# Designing a minibinder for a TPM domain-containing protein

The target is a TPM domain-containing protein from Comamonadaceae, and the sequence used may cover just one of its domains.

Target sequence: MFKTLRRILKHRWLDESDTHRAVPPAMVKRLMQRVAASEKRHSGEIRICVEAGLPMSYLWRGATARERAVTLFGKLRVWDTEHNNGVLVYLLLAEHAIELVADRGLNQHVPPAEWRAMTRRMGQAFSERRFEDGLTQALEELSAVLVRHFPLAEGEQHHNELPDRPVLG

The binder is an 82-residue minibinder.

Starting design: DEDEEEERLRRAIEIVEAFLRENGLDFRIKRAFKEDDFFVIELPGPDGDDYFLVYDDGEVVYIPYDGDVSRPSEFVKIPLPQ

A model of the two together, with the target as the first chain:
């Protein structure tokens, strides 16, 4: 009972202004520039979503950060790409939680141990409140995977299937 | 309205249950709820919950869990029942 109440209060204490402090507009611009630069080299899609806390309905049912990430993967239709090479990076600030949800195209080439190592490195940066460093590292690692397995042919241009702008809430 | 939404939820659950039966999987739906244009159907597992996303247009996305920090998504298209 006290654990549940503490969780609700923690998530309700944070709001969208806390998200903007962790990921300010200038940082959003820099992240989008990195995504755009990587897109010249691969056909994949990277979506970033950062939330201060879970919606109240999630908190009442005891939902996890993973349930939210899976739901957002569906809401943002990250699965809806020609080569099944979309990936969602979800950060939940109230719990210092990070979730990766990667579509089938990536999973065919990236073993679970590699996903775990990647997520651990990102989580370390977030636990130290180094949000830009952590997101930049994530983009670099995900881009490298995408360039390796989904490279653009010479002269081919990236066709955006999903928006590049991070979703903040 | 609530009656139409509840009927669509029942259909989404039936689609998932049919899929599980056809594949010989023992199942128990833990929770189901509505999002935008899809339903989220949650199944308990030994390492954590699996999810089906069942869209109004018939697309179904299956997202299993392997018990680690993050895991790959899998997608299976399930034919609509006749």
């Amino acid at each position: 009972m006290f654990k549940t109440l503490r969780r609700i209060l923690k998530h309700r204490w944070l709001d969208e202004s806390d998200t903007h402090r962790a990921v300010p507009p200038a940082m959003v611009k820099r992240l989008m520039q990195r995504v755009a630069a990587s897109e010249k080299r691969h056909s994949g899609e990277i979506r970033i979503c950062v939330e201060a806390g879970l919606p109240m309905s999630y908190l009442w049912r005891g939902a996890t950060a993973r349930e939210r990430a899976v739901t957002l993967f569906g809401k943002l239709r990250v699965w809806d790409t020609e080569h099944n090479n979309g990936v969602l990076v979800y950060l939940l600030l109230a719990e210092h939680a990070i979730e990766l949800v990667a579509d089938r195209g990536l999973n065919q080439h990236v073993p679970p141990a590699e996903w775990r190592a990647m997520t651990r490195r990102m989580g370390q940066a977030f636990s130290e409140r180094r949000f830009e460093d952590g997101l930049t590292q994530a983009l670099e690692e995900l881009s490298a995977v995408l360039v390796r397995h989904f490279p653009l042919a010479e002269g081919e241009q990236h066709h955006n299937e999903l928006p590049d702008r991070p979703v903040l809430g | 309205d609530e009656d139409e939404e509840e009927e669509r939820l029942r259909r989404a659950i039936e689609i998932v249950e049919a899929f599980l039966r056809e594949n010989g999987l023992d199942f128990r739906i833990k929770r189901a709820f509505k999002e935008d244009d899809f339903f989220v159907i949650e199944l308990p597992g030994p390492d954590g919950d699996d999810y089906f996303l069942v869209y109004d247009d018939g697309e179904v996305v299956y997202i299993p869990y392997d018990g680690d920090v993050s895991r790959p998504s899998e997608f299976v298209k399930i034919p609509l029942p006749q």

The site centres on a target helix carrying R66, E67, V70, T71, G74 and K75, with R61, R77, W79 and R104 around it. The binder meets this surface with its strands and loops. Every structure and binding outcome here is a computational prediction, not a measurement. Each mutant is made from, and compared with, the working design, meaning the best one so far.

## The binder's later strands and their loops

True or false: F75S, in the binder's fifth strand, is predicted to cost it some binding.

False; predicted binding is retained. F75 lies against the target's W79 and R104, whereas serine touches the target's F73 and hydrogen-bonds to its D103. The new contacts may offset the old, or the ring may contribute little. The working design keeps F75.

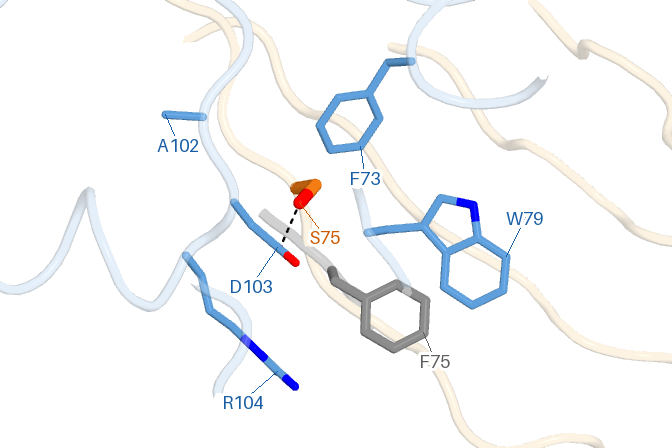
F75S near the target's F73, W79, D103 and R104, with the old side chain gray, the new one orange and target residues blue. Dashes in these pictures mark polar contacts in a single prediction; the text counts only contacts that most of the models share.

Can you explain how Y51W, E59T and R71V together affect predicted recognition of the target?

Recognition is predicted to suffer greatly. In strand 3, Y51 contacts the target's R66, E67 and V70, but tryptophan misses R66. The binder's D49 and Y65 also lose R66, although its D66 gains a salt bridge there. T59 keeps glutamate's contact with the target's W79, and loop residue 71 trades a graze of A102 for contact with P112 and R116. No single edit can be blamed, and none is kept.

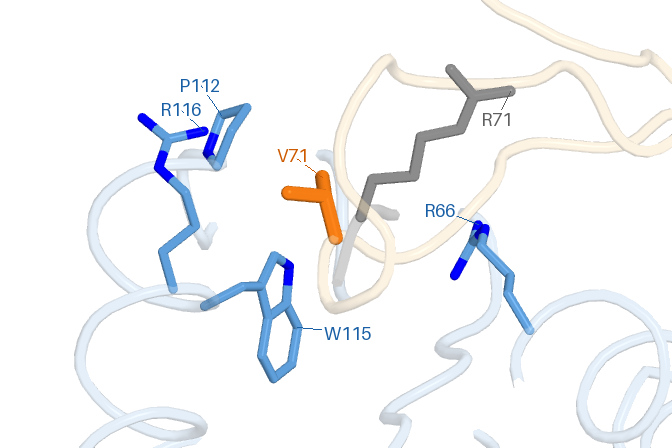
R71V with the target's R66, P112, W115 and R116.

How does the mutant with F52L and P72L stack up against the working design on predicted binding?

It comes out ahead and becomes the working design. Neither leucine touches the target steadily, and the loop at 72 gives up proline's contact with the target's W115. The pose shifts, however, and the target's R104 gains a salt bridge to the binder's E59, a backbone hydrogen bond with V60 and contact with V61. The benefit may therefore be indirect, and it cannot be assigned to either edit.

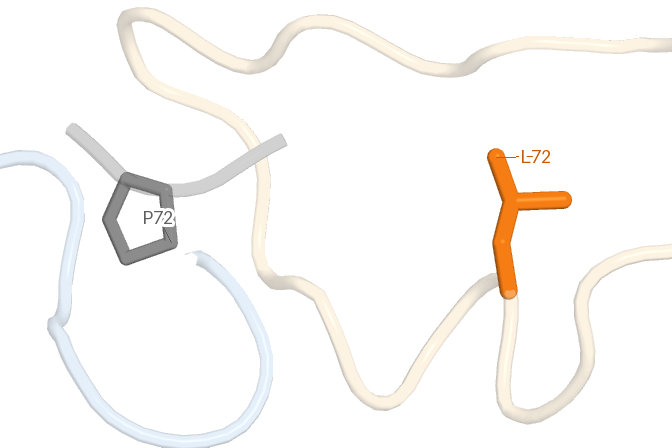
P72L, with the old binder laid onto the new pose and no target residue close enough to draw.

Up, down or flat: where does I63F take predicted binding?

Sharply down, so I63 stays. Both side chains reach from strand 4 to the target's hydrophobic V70, F73 and V101. The contacts do not explain the drop, though the larger ring may fit poorly in this particular pose.

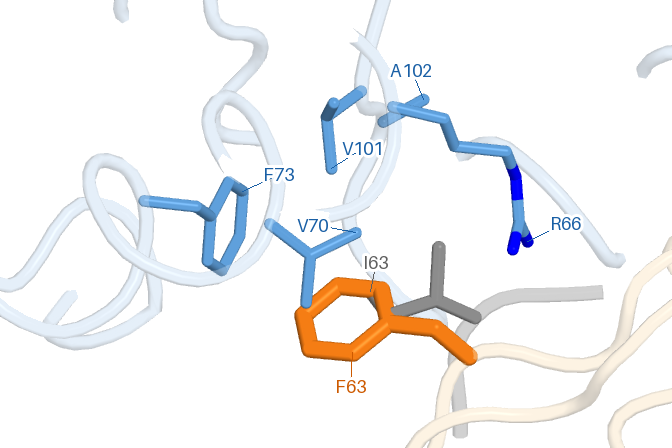
I63F with the target's V70, F73 and V101.

True or false: Y55W is expected to weaken binding.

False; modelled binding holds about level. From strand 3, Y55 hydrogen-bonds to the target's G74 backbone and to W79. Tryptophan loses those bonds but still rests against W79, and the binder's D37 loses its salt bridge to R77. Aromatic contact may matter more here than the hydroxyl. With no gain, Y55 stays.

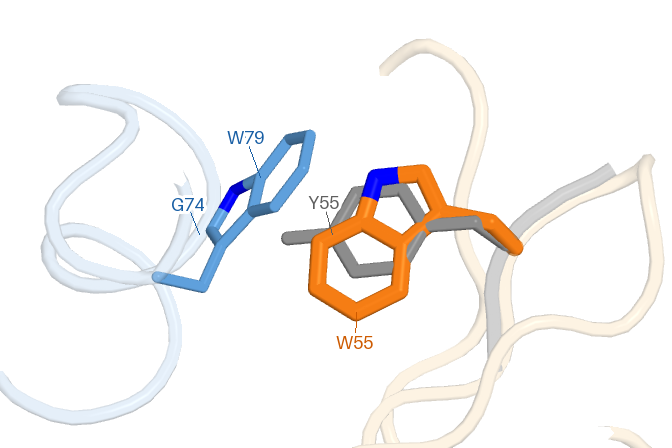
Y55W with the target's G74 and W79.

What do V61E and F75W together do to predicted recognition?

Modelled recognition falls steeply, and neither edit is kept. In strand 4, V61 lies against the target's W79 and R104. Glutamate keeps W79 and forms a salt bridge with R104, but approaches the like-charged D103, while the binder's E59 and V60 lose their bonds to R104. W75 only grazes R104, where F75 had no steady contact. Charge repulsion is a plausible cause, though V61E is not isolated.

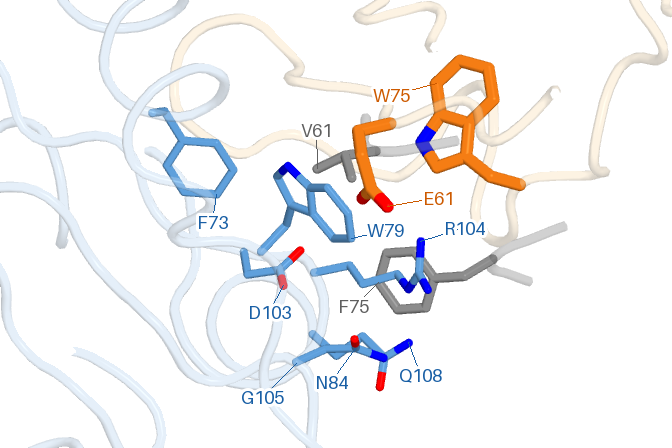
V61E and F75W with the target's W79, D103 and R104.

## Strands and loops along the target's central helix

Where does a mutant carrying the loop edits D37E, Y65Q and D66I stand on predicted binding?

Far behind the working design, which is unchanged. E37 preserves the salt bridge to the target's R77. Y65 had contacted R66 and R116, with a backbone hydrogen bond to the latter, but glutamine merely brushes R66. I66 exchanges aspartate's salt bridge to R116 for contact with L100 and W115. Salt bridges to the target's K75 and R104 also disappear, so the cost may be spread widely.

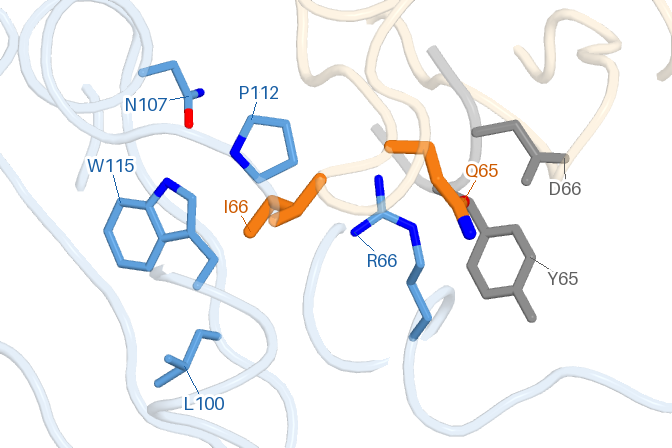
D66I and Y65Q with the target's R66, L100 and W115, the old binder laid onto the new pose.

Does F33V move predicted binding up, move it down or leave it flat?

Up, and the edit joins the working design. In strand 1, F33 rests on the target's E67, whereas valine meets R61. The binder's V40 now reaches T71 and its V69 reaches N107, although contacts from D36 and Y65 are lost. A smaller side chain may let the sheet settle more comfortably against the helix.

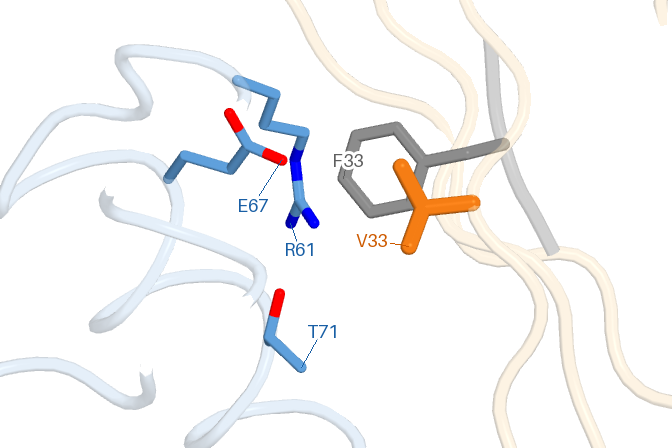
F33V with the target's R61, E67 and T71.

True or false: Y51W on its own would reduce predicted binding.

True, and the computed loss is large, so Y51 stays. Both rings contact the target's E67 and V70, leaving no obvious explanation. Tryptophan's bulk or missing hydroxyl may be at fault, and this edit could account for the earlier loss alongside E59T and R71V.

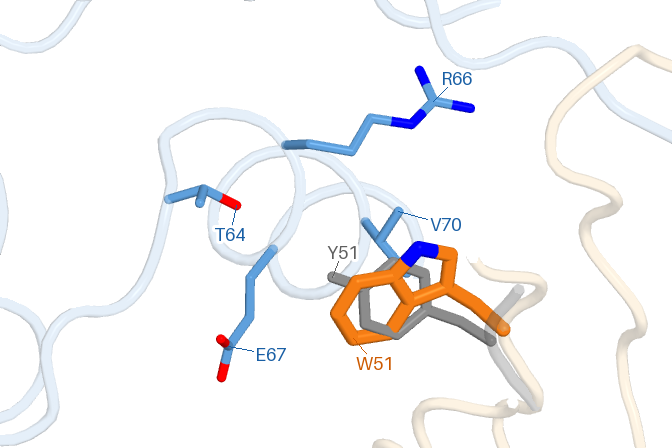
Y51W with the target's R66, E67 and V70.

How well is the binder expected to recognise the target after S73M?

Less well, so the edit is dropped. Neither serine nor methionine at this strand 5 position makes steady contact with the target. Any effect is presumably indirect, perhaps through the binder's local shape.

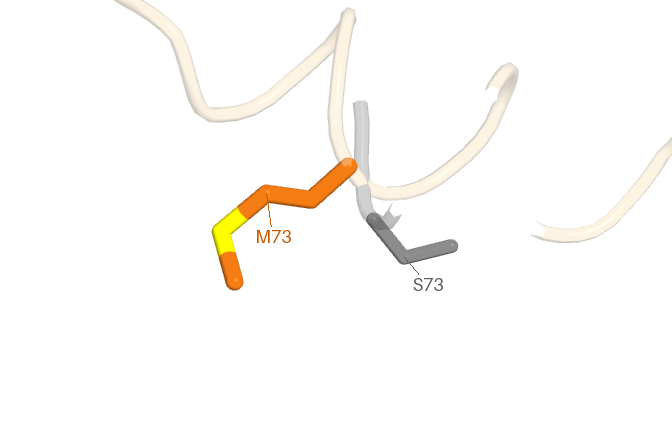
S73M, with no target residue close enough to draw.

How does the combination of F38Y, D66E and K77R compare with the working design on modelled binding?

It falls well behind and is set aside. In strand 2, F38 lies against the target's G74 and K75. Tyrosine keeps G74 and hydrogen-bonds to the backbone of T71 and K75, but the binder's E35 loses its salt bridge to K75. Residue 66 swaps contact with the target's P112 for a salt bridge to R116, and residue 77 loses its faint touch on R104. The new polar bonds evidently do not compensate, though the responsible edit is unknown.

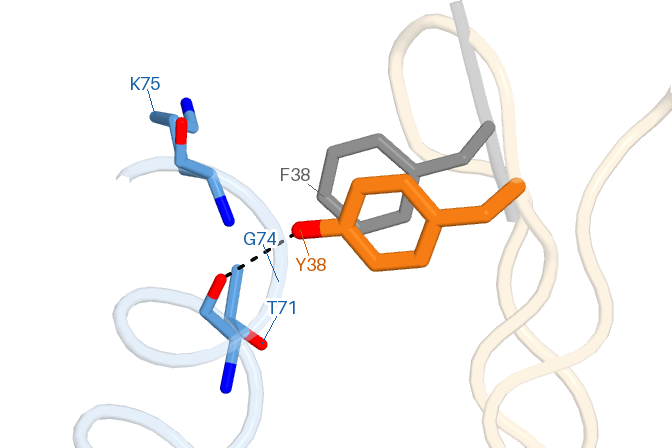
F38Y with the target's T71, G74 and K75.

## Across the binder's sheet

Up, down or flat: how do I63F, R71V and F75Q together affect predicted binding?

Up, and all three enter the working design. F63 keeps isoleucine's partners, the target's V70, F73 and V101. Positions 71 and 75 previously had no steady contact; now V71 meets N107, while Q75 lies against W79 and R104 and hydrogen-bonds to the latter. The pose shifts, bringing the binder's D49 and Y51 to R66 and its L53 to V70.

I63F alone lowered predicted binding in an earlier design, so the new pose may accommodate the ring better. No edit can take the credit individually.

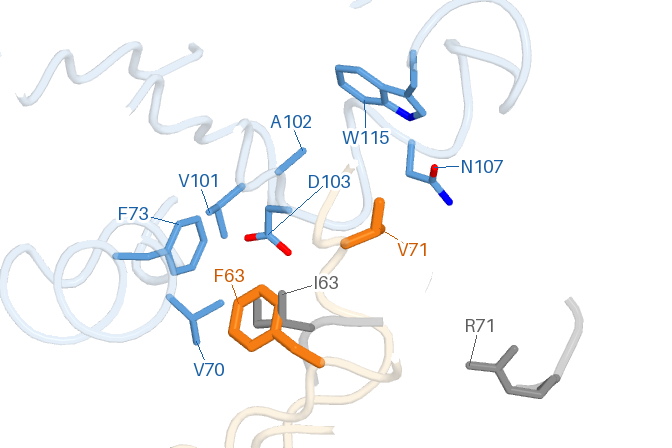
I63F and R71V with the target's V70, F73, V101 and N107.

True or false: the loop edit E35A is predicted to sacrifice binding.

True; the predicted loss is large, and E35 stays. Glutamate rests on the target's T71 and forms a salt bridge with K75, a bond alanine cannot make. That pairing may anchor the loop, but the mutant's placement is too uncertain to say what contacts remain.

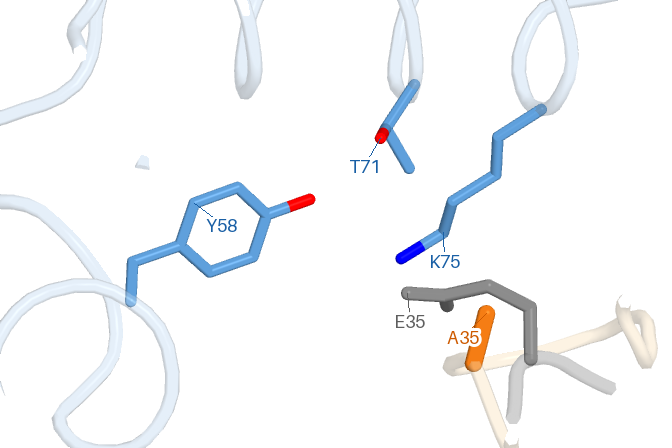
E35A with the target's Y58, T71 and K75.

What happens to predicted recognition when V33F is paired with Y51W?

It deteriorates badly, so both edits are rejected. F33 touches the target's R61, as valine does, while W51 keeps E67 but trades R66 for V70. The binder's V40 loses T71, and its D49 loses a backbone hydrogen bond to R66. Despite new polar bonds from E35 and D36, the bulkier pair may disturb the sheet's fit.

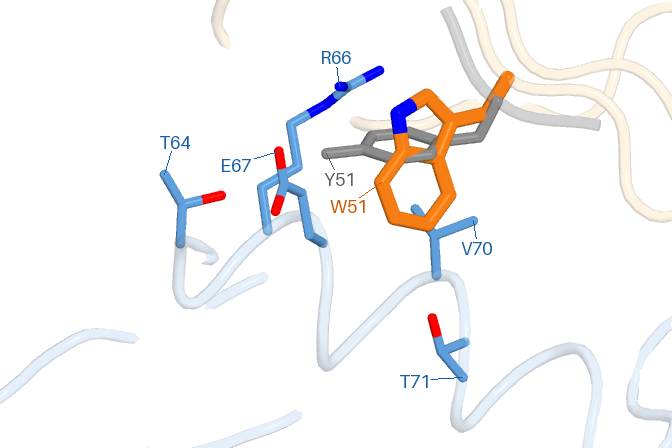
Y51W with the target's R66, E67, V70 and T71.

How does V33F alone measure up against the working design on predicted binding?

It trails by a wide margin, and V33 stays. Either residue contacts the target's R61, but with phenylalanine the binder's R31 leaves R61 and its L72 leaves F73. Together with the earlier predicted gain from F33V, this suggests that the smaller side chain fits better.

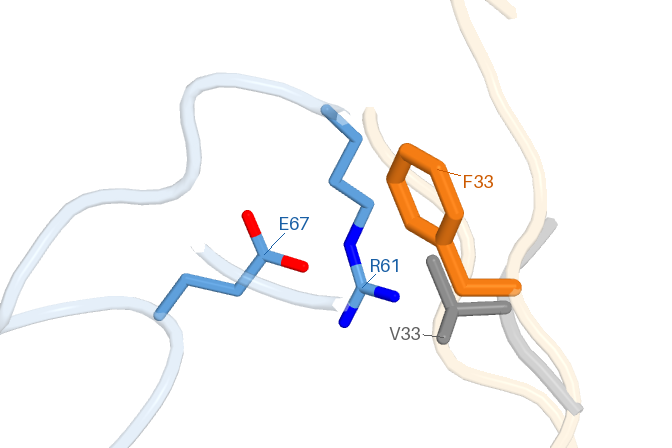
V33F with the target's R61 and E67.

Is predicted binding up, down or flat with V33F, Y51W and D66V combined?

Far down, and nothing is carried forward. F33 still meets the target's R61, W51 adds V70 to its R66 and E67 contacts, and loop position 66 has no steady partner before or after. The pose shifts, giving the binder's R31 a salt bridge to E67 but costing D49 its hydrogen bond to R66. Each aromatic edit has already lowered predicted binding alone, and D66V offers no rescue.

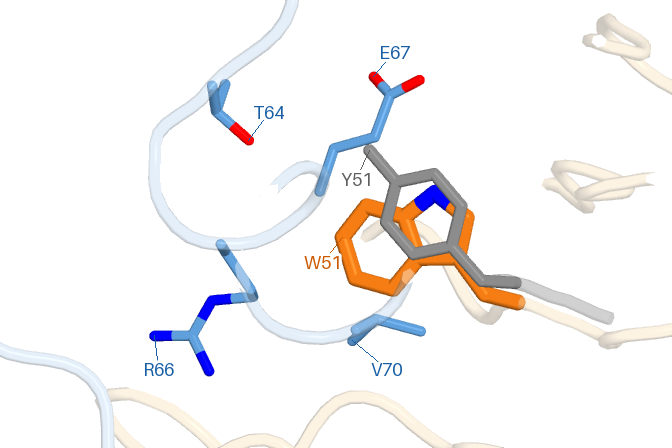
Y51W with the target's T64, R66, E67 and V70.

True or false: S73M, made in the present working design, would cost predicted binding.

True, by a large computed margin, so S73 stays. Serine only skims the target's R104, and the mutant cannot be placed reliably, leaving the cause uncertain. Both S73M results suggest that methionine is unsuitable here even though the position makes little direct contact.

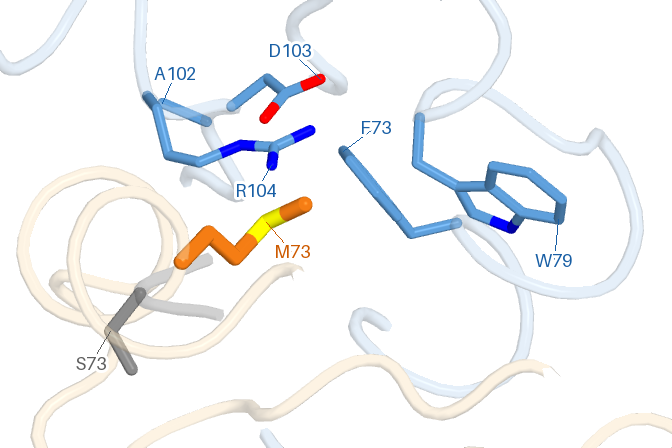
S73M with the target's F73, D103 and R104, the mutant laid onto the earlier design's pose.

## The whole interface

The best design carries F33V, F52L, I63F, R71V, P72L and F75Q. It is predicted to bind far better than the starting design, and its interface is modelled with confidence.

Final design: DEDEEEERLRRAIEIVEAFLRENGLDFRIKRAVKEDDFFVIELPGPDGDDYLLVYDDGEVVYFPYDGDVSVLSEQVKIPLPQ

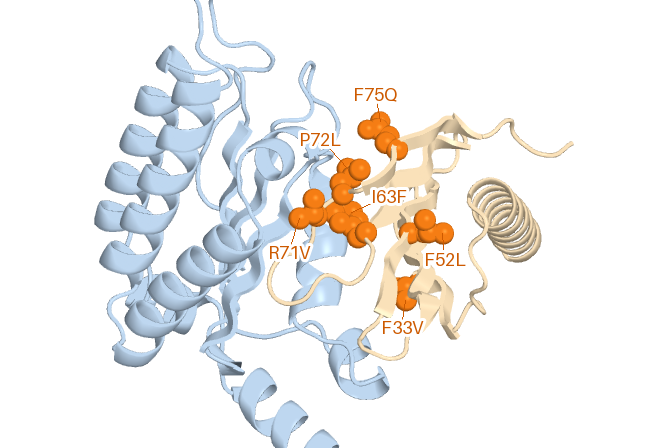
The final complex, with the target pale blue, the binder pale orange and side chains that differ from the start as orange spheres.

The predictions favor a closely fitted hydrophobic centre, with the binder's L53 on the target's V70 and its F63 on V70, F73 and V101, although that ring is favored only in company with V71 and Q75. Along the helix, they favor a small valine at binder position 33 and tyrosine at 51, with F38 resting on the target's G74 and K75. The target's W79 is covered by the binder's V61, Q75 and an aromatic residue at 55. The binder's S70 and L72 also form backbone hydrogen bonds with the target's strand at L100 and A102.

At the rim, acidic binder residues complement the target's positive charges: E35 pairs with K75 and, with less evidence of its importance, D37 with R77. The predictions disfavor phenylalanine at 33, tryptophan at 51, methionine at 73 and removal of the acid at 35. More tentatively, they argue against placing an acid at 61, beside the target's D103.